Target, a DbpA-like RNA binding protein from Bacilli: MQAPSEVDVGQGLDDFQRKINVGVELKKDRREQLNKQIMKLNFNGGKKKKFRAVDFVGTIAKLEGVTADDIGIITILDHATDVEILNGKGSLVLELMKNTTVKGKQLKVRRGNK

Starting design, a 65-residue minibinder: SPEELDRRQNRLNRMIRPTKEEILEVEGMPNPPPREYRRLMRLLRILRMELREVIRRMFEAYAAQ

Here is the predicted structure of the unmutated complex.
């Protein structure tokens, strides 16, 4: 069953195989639930453009529906900045920051890798 | 100062990141050591509490400008 066709569920997958797949899905769901409250955002501006952690904190915590308690680790890199957004507010911050400047500069923002 | 707060945040990040990695490693073991797991979780909670205070102070410093 290593490379079943695109219709592998109709190819007589037995109860044992189905139980294994459900177990893997359940473990993945628990890890996703534990991490769903934290989303990392990536901004295309870092040290080379003189961005500081306080610049992101001050901007993000002033967004409607967001406070300083919703912000986690901030990593300022040479050309990018990663910001953890907590409490399930990552999508809210992501959308609002698409049209919000940091230090007067509009940065591209995307969901970052973990 | 904003610079001192940035240095504190960076120190906390350098401690939090490996702590999270150790927790994930312990969670993946067949028989996770429960005392080590609790120790790591307590450490992470403490580090996150300190980080929350630093972030709050960063916002206050920004607002005072």
């Amino acid at each position: 069953m290593q490379a079943p066709s695109e219709v592998d569920v109709g190819q007589g997958l037995d109860d044992f195989q189905r139980k294994i797949n459900v177990g893997v899905e359940l473990k993945k769901d628990r890890r996703e639930q534990l991490n769903k409250q934290i989303m990392k955002l990536n901004f295309n501006g870092g040290k080379k453009k003189k961005f500081r952690a306080v610049d992101f904190v001050g901007t993000i915590a002033k967004l409607e529906g967001v406070t300083a308690d919703d912000i986690g680790i901030i990593t300022i890199l040479d050309h990018a900045t990663d910001v953890e957004i907590l409490n399930g507010k990552g999508s809210l911050v992501l959308e609002l920051m698409k049209n919000t400047t940091v230090k007067g500069k509009q940065l591209k923002v995307r969901r970052g890798n973990k | 100062s904003p610079e001192e707060l940035d240095r504190r945040q960076n120190r906390l990040n350098r401690m939090i990141r490996p702590t999270k990695e150790e927790i994930l490693e312990v969670e993946g073991m067949p028989n996770p050591p429960p005392r080590e797991y609790r120790r790591l979780m307590r450490l992470l909670r403490i580090l996150r509490m300190e980080l929350r205070e630093v972030i709050r102070r960063m916002f206050e410093a920004y607002a005072a400008q």

The site centred on a target helix carrying A53, V54, V57, G58, A61 and K62, together with nearby A68 and the stretch from I71 to T75. The binder's second helix laid L51, I55, M58, F59 and Y62 across this largely nonpolar surface. Its first helix contributed P2, Q9, N13 and I16, plus a salt bridge from K20 to target E84. All structures and binding effects here were computed, not measured, and may be mistaken.

Judged against the starting design, the P2→S mutant's predicted hold on the target was neither firmer nor looser. Proline, at the start of the first helix, had rested against target V54, whereas serine only grazed V54 and R52. The binder moved and its R56 formed a salt bridge with target D69, possibly offsetting the loss. The starting sequence remained the working design.

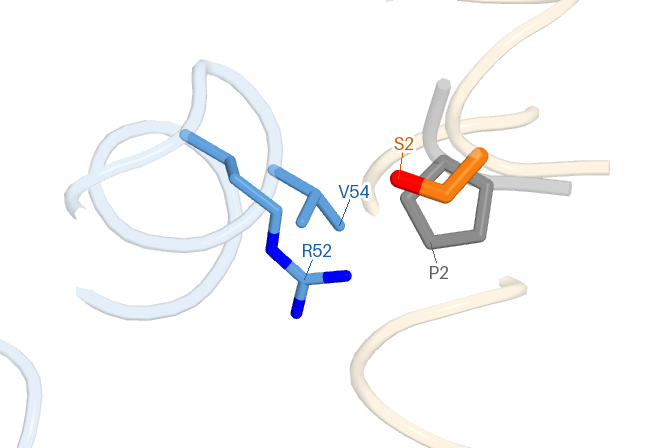
P2→S beside target R52 and V54, with the old binder laid onto the new pose, the old side chain gray, the new one orange and target residues blue. Dashes in these pictures mark polar contacts in a single prediction; the description keeps to bonds found in a majority of the models.

Bearing I16→Y, the binder was predicted to bind less strongly. Both side chains reached from the first helix to target I73, but with tyrosine the binder repositioned and its P2 left target V54. The larger ring may have been awkward to accommodate, and isoleucine stayed.

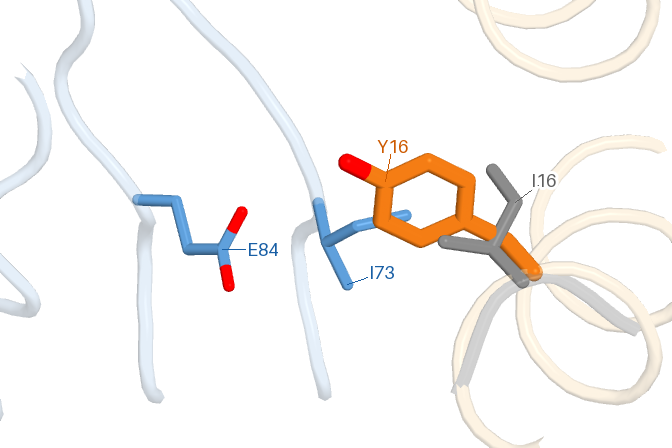
I16→Y with target I73 and E84, the old binder overlaid on the new pose.

In the R48→K mutant, modelled recognition of the target was intact. This second-helix arginine had only brushed target I38, and lysine made no lasting contact, so there was apparently little to lose. The binder resettled with its E27 against target K27. The edit was not kept.

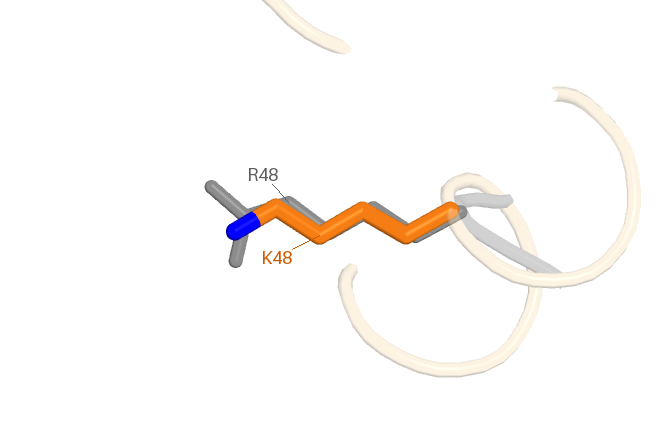
R48→K, the old binder overlaid on the new pose, with no target residue near enough to draw.

The M58→V mutant looked like a large step backward in the prediction. Methionine had stretched from the second helix to target A53, V54 and V57, and without it the binder could not be placed reliably. Valine is shorter, branches close to the backbone and suits helices less well, any of which might have mattered.

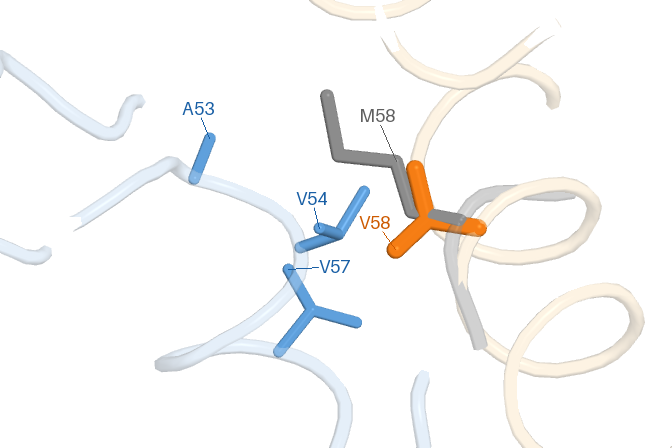
M58→V with target A53, V54 and V57, the mutant overlaid on the earlier pose.

The M58→Q mutant was expected to bind far worse. Again no dependable binding arrangement emerged. Glutamine has roughly methionine's reach but ends in a polar amide, which suggested that the patch formed by target A53, V54 and V57 needed nonpolar character and that length was not enough. M58 stayed.

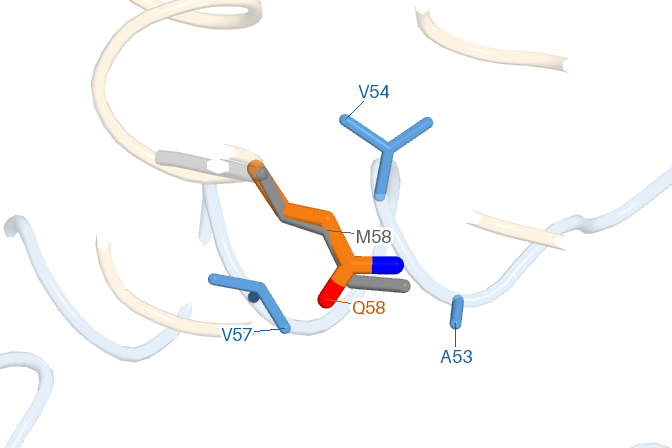
M58→Q with target A53, V54 and V57.

Compared with the working design, the D6→S/I16→Y/I55→V mutant had a much looser predicted hold. In the first helix, position 6 traded a glancing contact with target A53 for one with R52, and Y16 still met target I73. In the second, I55 had nestled among target V57, A68 and I71, while valine reached I74 instead of A68. The binder moved, separating its P2 from target V54 and sliding its F59 off target K62 onto V57 and A68. I16→Y had already hurt alone, but the further damage could not be assigned to one edit.

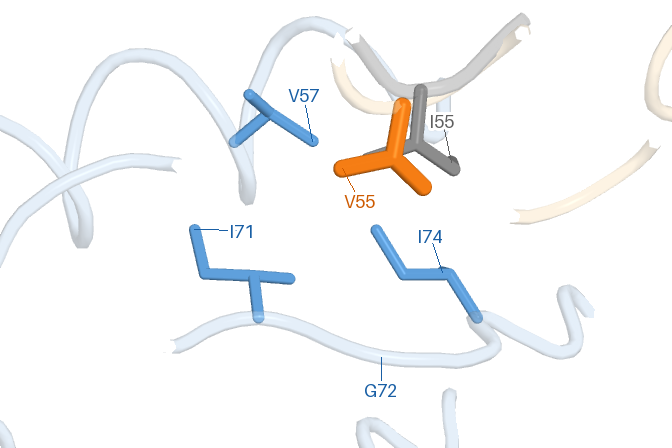
I55→V with target V57, I71, G72 and I74, the old binder overlaid on the new pose.

With I55→R, the binder was computed to bind far less strongly. Arginine kept target V57 and I71, exchanged A68 for I74 and hydrogen-bonded to the G72 backbone. As the binder adjusted, its R52 met target D69, but its P2 and Q9 lost their packing against target V54 and I74. One hydrogen bond probably could not repay placing a charge among nonpolar side chains.

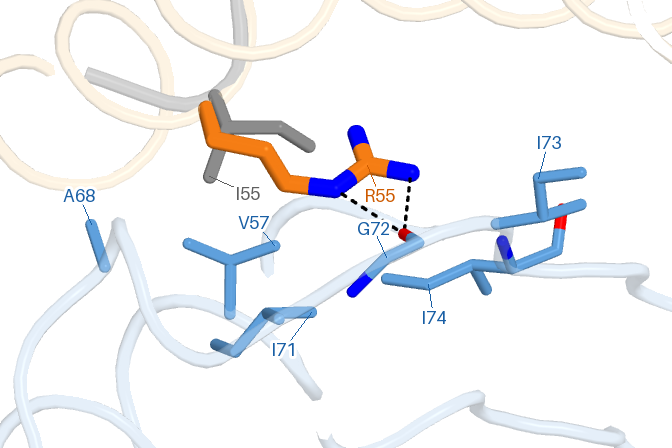
I55→R with target V57, A68 and I71 through I74, the old binder overlaid on the new pose.

In the I16→L mutant, predicted recognition was essentially unchanged. Leucine lay against target I73 as isoleucine had, despite some movement of the binder. The position seemed to tolerate an aliphatic side chain of equal size better than tyrosine. The working design retained I16.

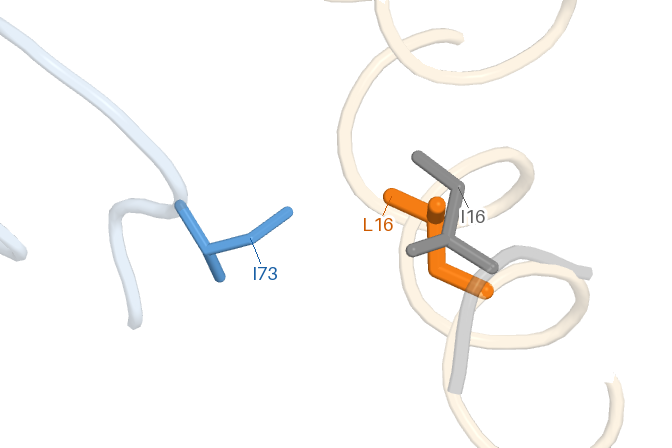
I16→L with target I73, the old binder overlaid on the new pose.

As modelled, the I55→Y mutant looked like a step backward. Tyrosine gave up target A68, lay against V57, I71 and I74, and hydrogen-bonded to the backbone at G72 and I74. The displaced binder lost the packing of P2 against target V54 and of Q9 against target I74. An uncharged ring may have suited this spot better than arginine, yet still fitted less well than isoleucine, which stayed.

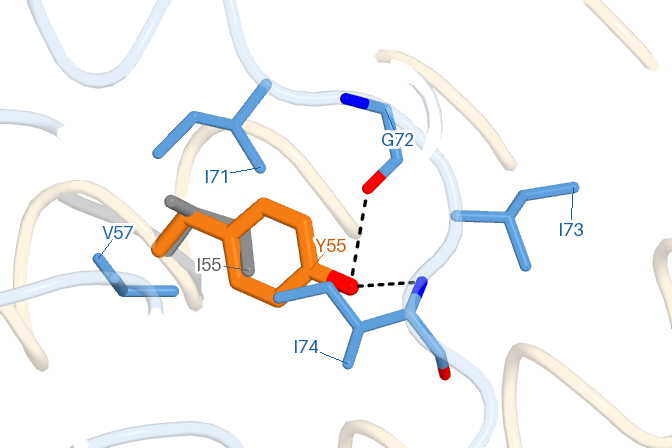
I55→Y with target V57 and I71 through I74, the old binder overlaid on the new pose.

The R17→S/I55→A/F59→K mutant bound far worse, by prediction, and had no trustworthy placement on the target. Binder R17, in the first helix, had made no stable contact, but I55 had covered target V57, A68 and I71, and F59 had covered target G58, A61 and K62. Shrinking one nonpolar side chain and turning another into a positive charge near a target lysine plausibly dismantled the core, although the edits were not tested separately.

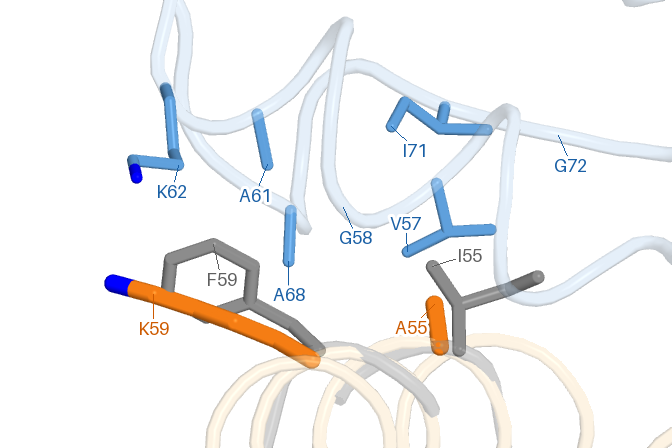
F59→K and I55→A with target V57, G58, A61, K62, A68, I71 and G72, the mutant overlaid on the earlier pose.

Judged against the working design, the Q9→M mutant's predicted hold was firmer. The first-helix glutamine had touched target I74 and hydrogen-bonded to its backbone. Methionine gave up that bond but kept the packing as the binder resettled. A flexible nonpolar side chain may have matched this greasy surface better, and it costs less to withdraw from water than an amide. Q9→M entered the working design.

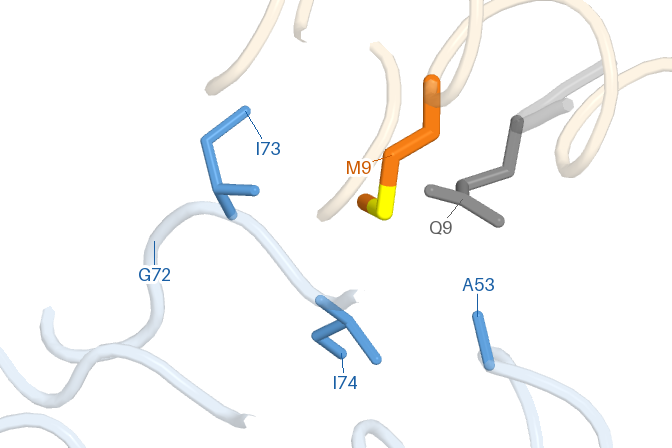
Q9→M with target A53, G72, I73 and I74.

Bearing E27→R, the binder had about the same computed binding strength. Glutamate, late in the first helix, had just skimmed target R30. Arginine lay along that residue and hydrogen-bonded to its backbone, but also brought two positive charges together. The effects may have cancelled, and E27 stayed.

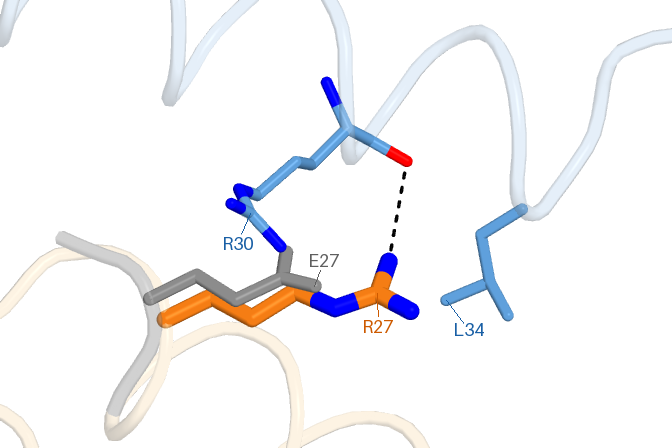
E27→R with target R30 and L34.

In the L24→N mutant, predicted recognition of the target was better. Leucine had leaned from the first helix against target R31, and asparagine hydrogen-bonded to it instead. The binder repositioned, bringing its E27 against target V24 and K28 and its P30 backbone into a hydrogen bond with target N21. A polar partner seemed to suit the arginine, though the neighbouring contacts may have shared in the gain. L24→N was carried forward with Q9→M.

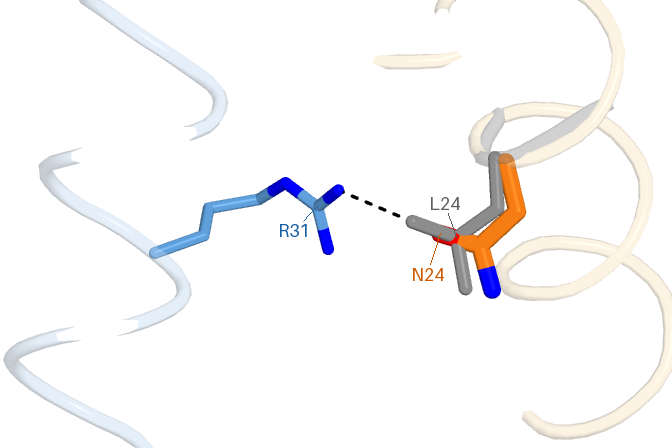
L24→N with target R31, the old binder overlaid on the new pose.

The E27→Y/P32→H/Y62→F mutant looked like a setback for predicted binding. Binder E27 had contacted target V24 and K28 and formed a salt bridge with R31, whereas tyrosine scarcely reached K28. In the binder's loop, histidine lost proline's contact with target V24, and nearby contacts with target Q17, I20 and N21 also disappeared. F62 added target D55 and K62 to tyrosine's V54 and G58. The losses around the loop probably outweighed that addition, but no single edit could be blamed.

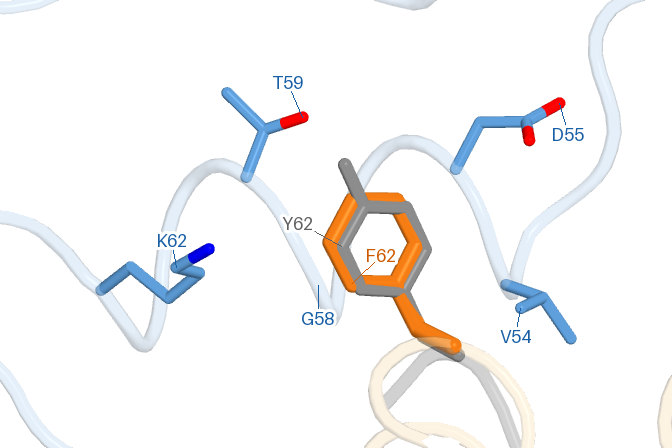
Y62→F with target V54, D55, G58, T59 and K62.

The Y62→W mutant was predicted to bind worse. Near the end of the second helix, tyrosine had covered target V54 and G58, while tryptophan covered G58 and K62. Far away, binder E27 lost target V24. Giving up V54 may have been the cost of the larger ring in this setting, and the edit was set aside.

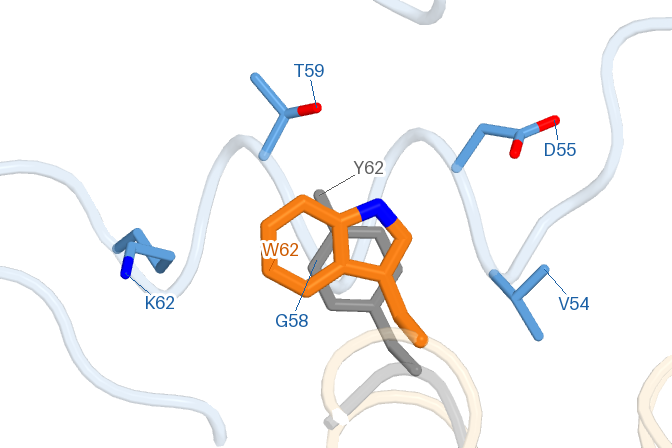
Y62→W with target V54, D55, G58, T59 and K62.

Relative to the working design, the R52→G mutant's modelled hold was looser. The binder's arginine had hydrogen-bonded to the backbone of target D69 and I71, and glycine offered no replacement. The binder moved, gaining contacts with target A53, I74 and E84 while losing others with V54, I73 and V24. Both the missing bonds and glycine's tendency to loosen a helix could have contributed. The arginine stayed.

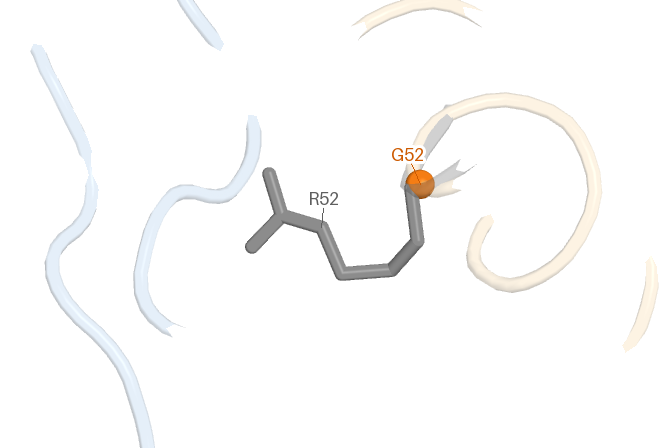
R52→G, the old binder overlaid on the new pose, with no target residue near enough to draw.

Carrying E27→Q/Y62→F/Q65→L, the binder was expected to bind much less strongly. Q27 kept target K28 but lost V24 and the salt bridge to R31. F62 added target K62, and the terminal leucine lost glutamine's faint contact with target R52. The binder's loop also let go of target N21 and Q17. Both mutants that removed this salt bridge fared badly, but both also carried Y62→F, so the cause remained unresolved.

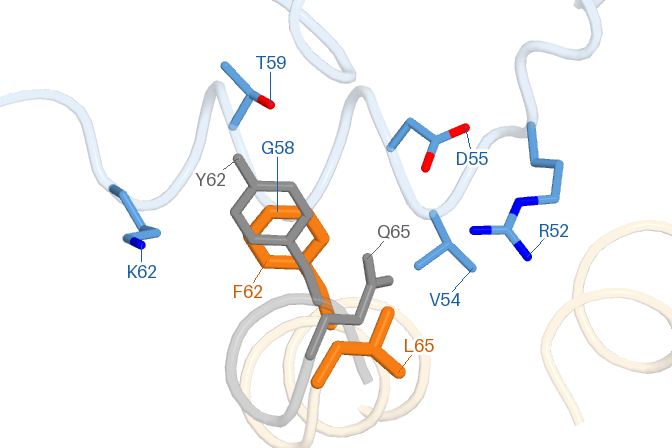
Y62→F and Q65→L with target R52, V54, D55, G58, T59 and K62.

In the P2→V/D6→E/Y62→W mutant, computed recognition was better. Of proline's partners, target R52 and V54, valine kept V54. Aspartate had hydrogen-bonded to the backbone of target A53, whereas the longer glutamate lay against target R52 and formed a salt bridge with it. W62 now reached target K62 without surrendering V54 or G58. Elsewhere, binder M9 moved from target I74 to A53, N13 moved from target I73 to the I74 backbone, I23 met target R31, and E27 left target V24. Since Y62→W had hurt alone, the first-helix edits presumably either outweighed it or helped it fit. All three were kept.

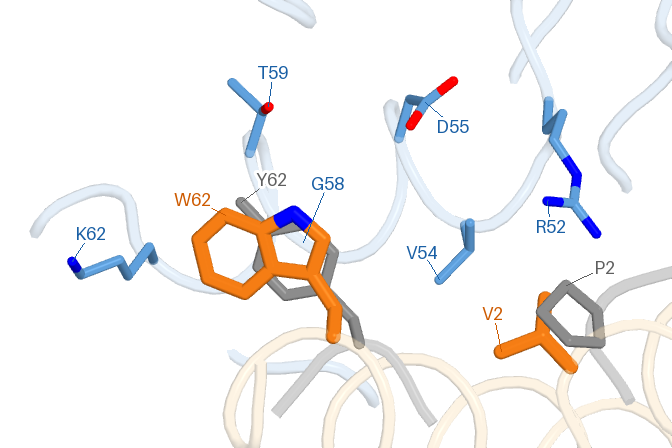
Y62→W and P2→V with target R52, V54, D55, G58, T59 and K62.

The best design carried P2→V/D6→E/Q9→M/L24→N/Y62→W, had a confidently modelled interface and was predicted to bind far better than the start: SVEELERRMNRLNRMIRPTKEEINEVEGMPNPPPREYRRLMRLLRILRMELREVIRRMFEAWAAQ

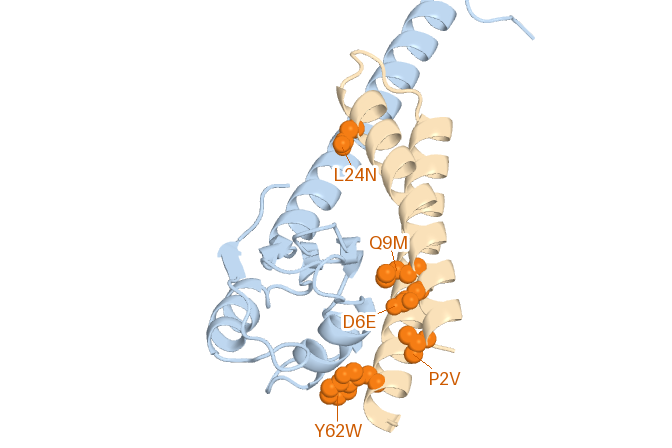
The whole final complex, with the target pale blue, the binder pale orange and side chains that differ from the start as orange spheres.

Overall, the predictions favored a nonpolar core on the binder's second helix. Position 55 did best with isoleucine against target V57, A68 and I71, and position 58 with a long, nonpolar methionine over target A53 and V57. Binder L51, F59 and an aromatic residue at 62 flanked them, with tryptophan favored only alongside V2 and E6. On the first helix, methionine was preferred at 9, and either isoleucine or leucine served at 16.

Around that core, the predictions favored polar or oppositely charged partners for the target's charged residues. Binder E3 and E6 faced target R52, E27 faced target R31, K20 and R48 faced target E84, and R56 faced target D69. Asparagine was preferred at binder position 24, although its hydrogen bond to target R31 was not seen in the final model. The changes to avoid in the binder were a short or polar side chain at 58, a charged or bulky one at 55, tyrosine at 16 and glycine at 52. Extra hydrogen bonds did not rescue predicted binding when they came at the expense of the nonpolar fit.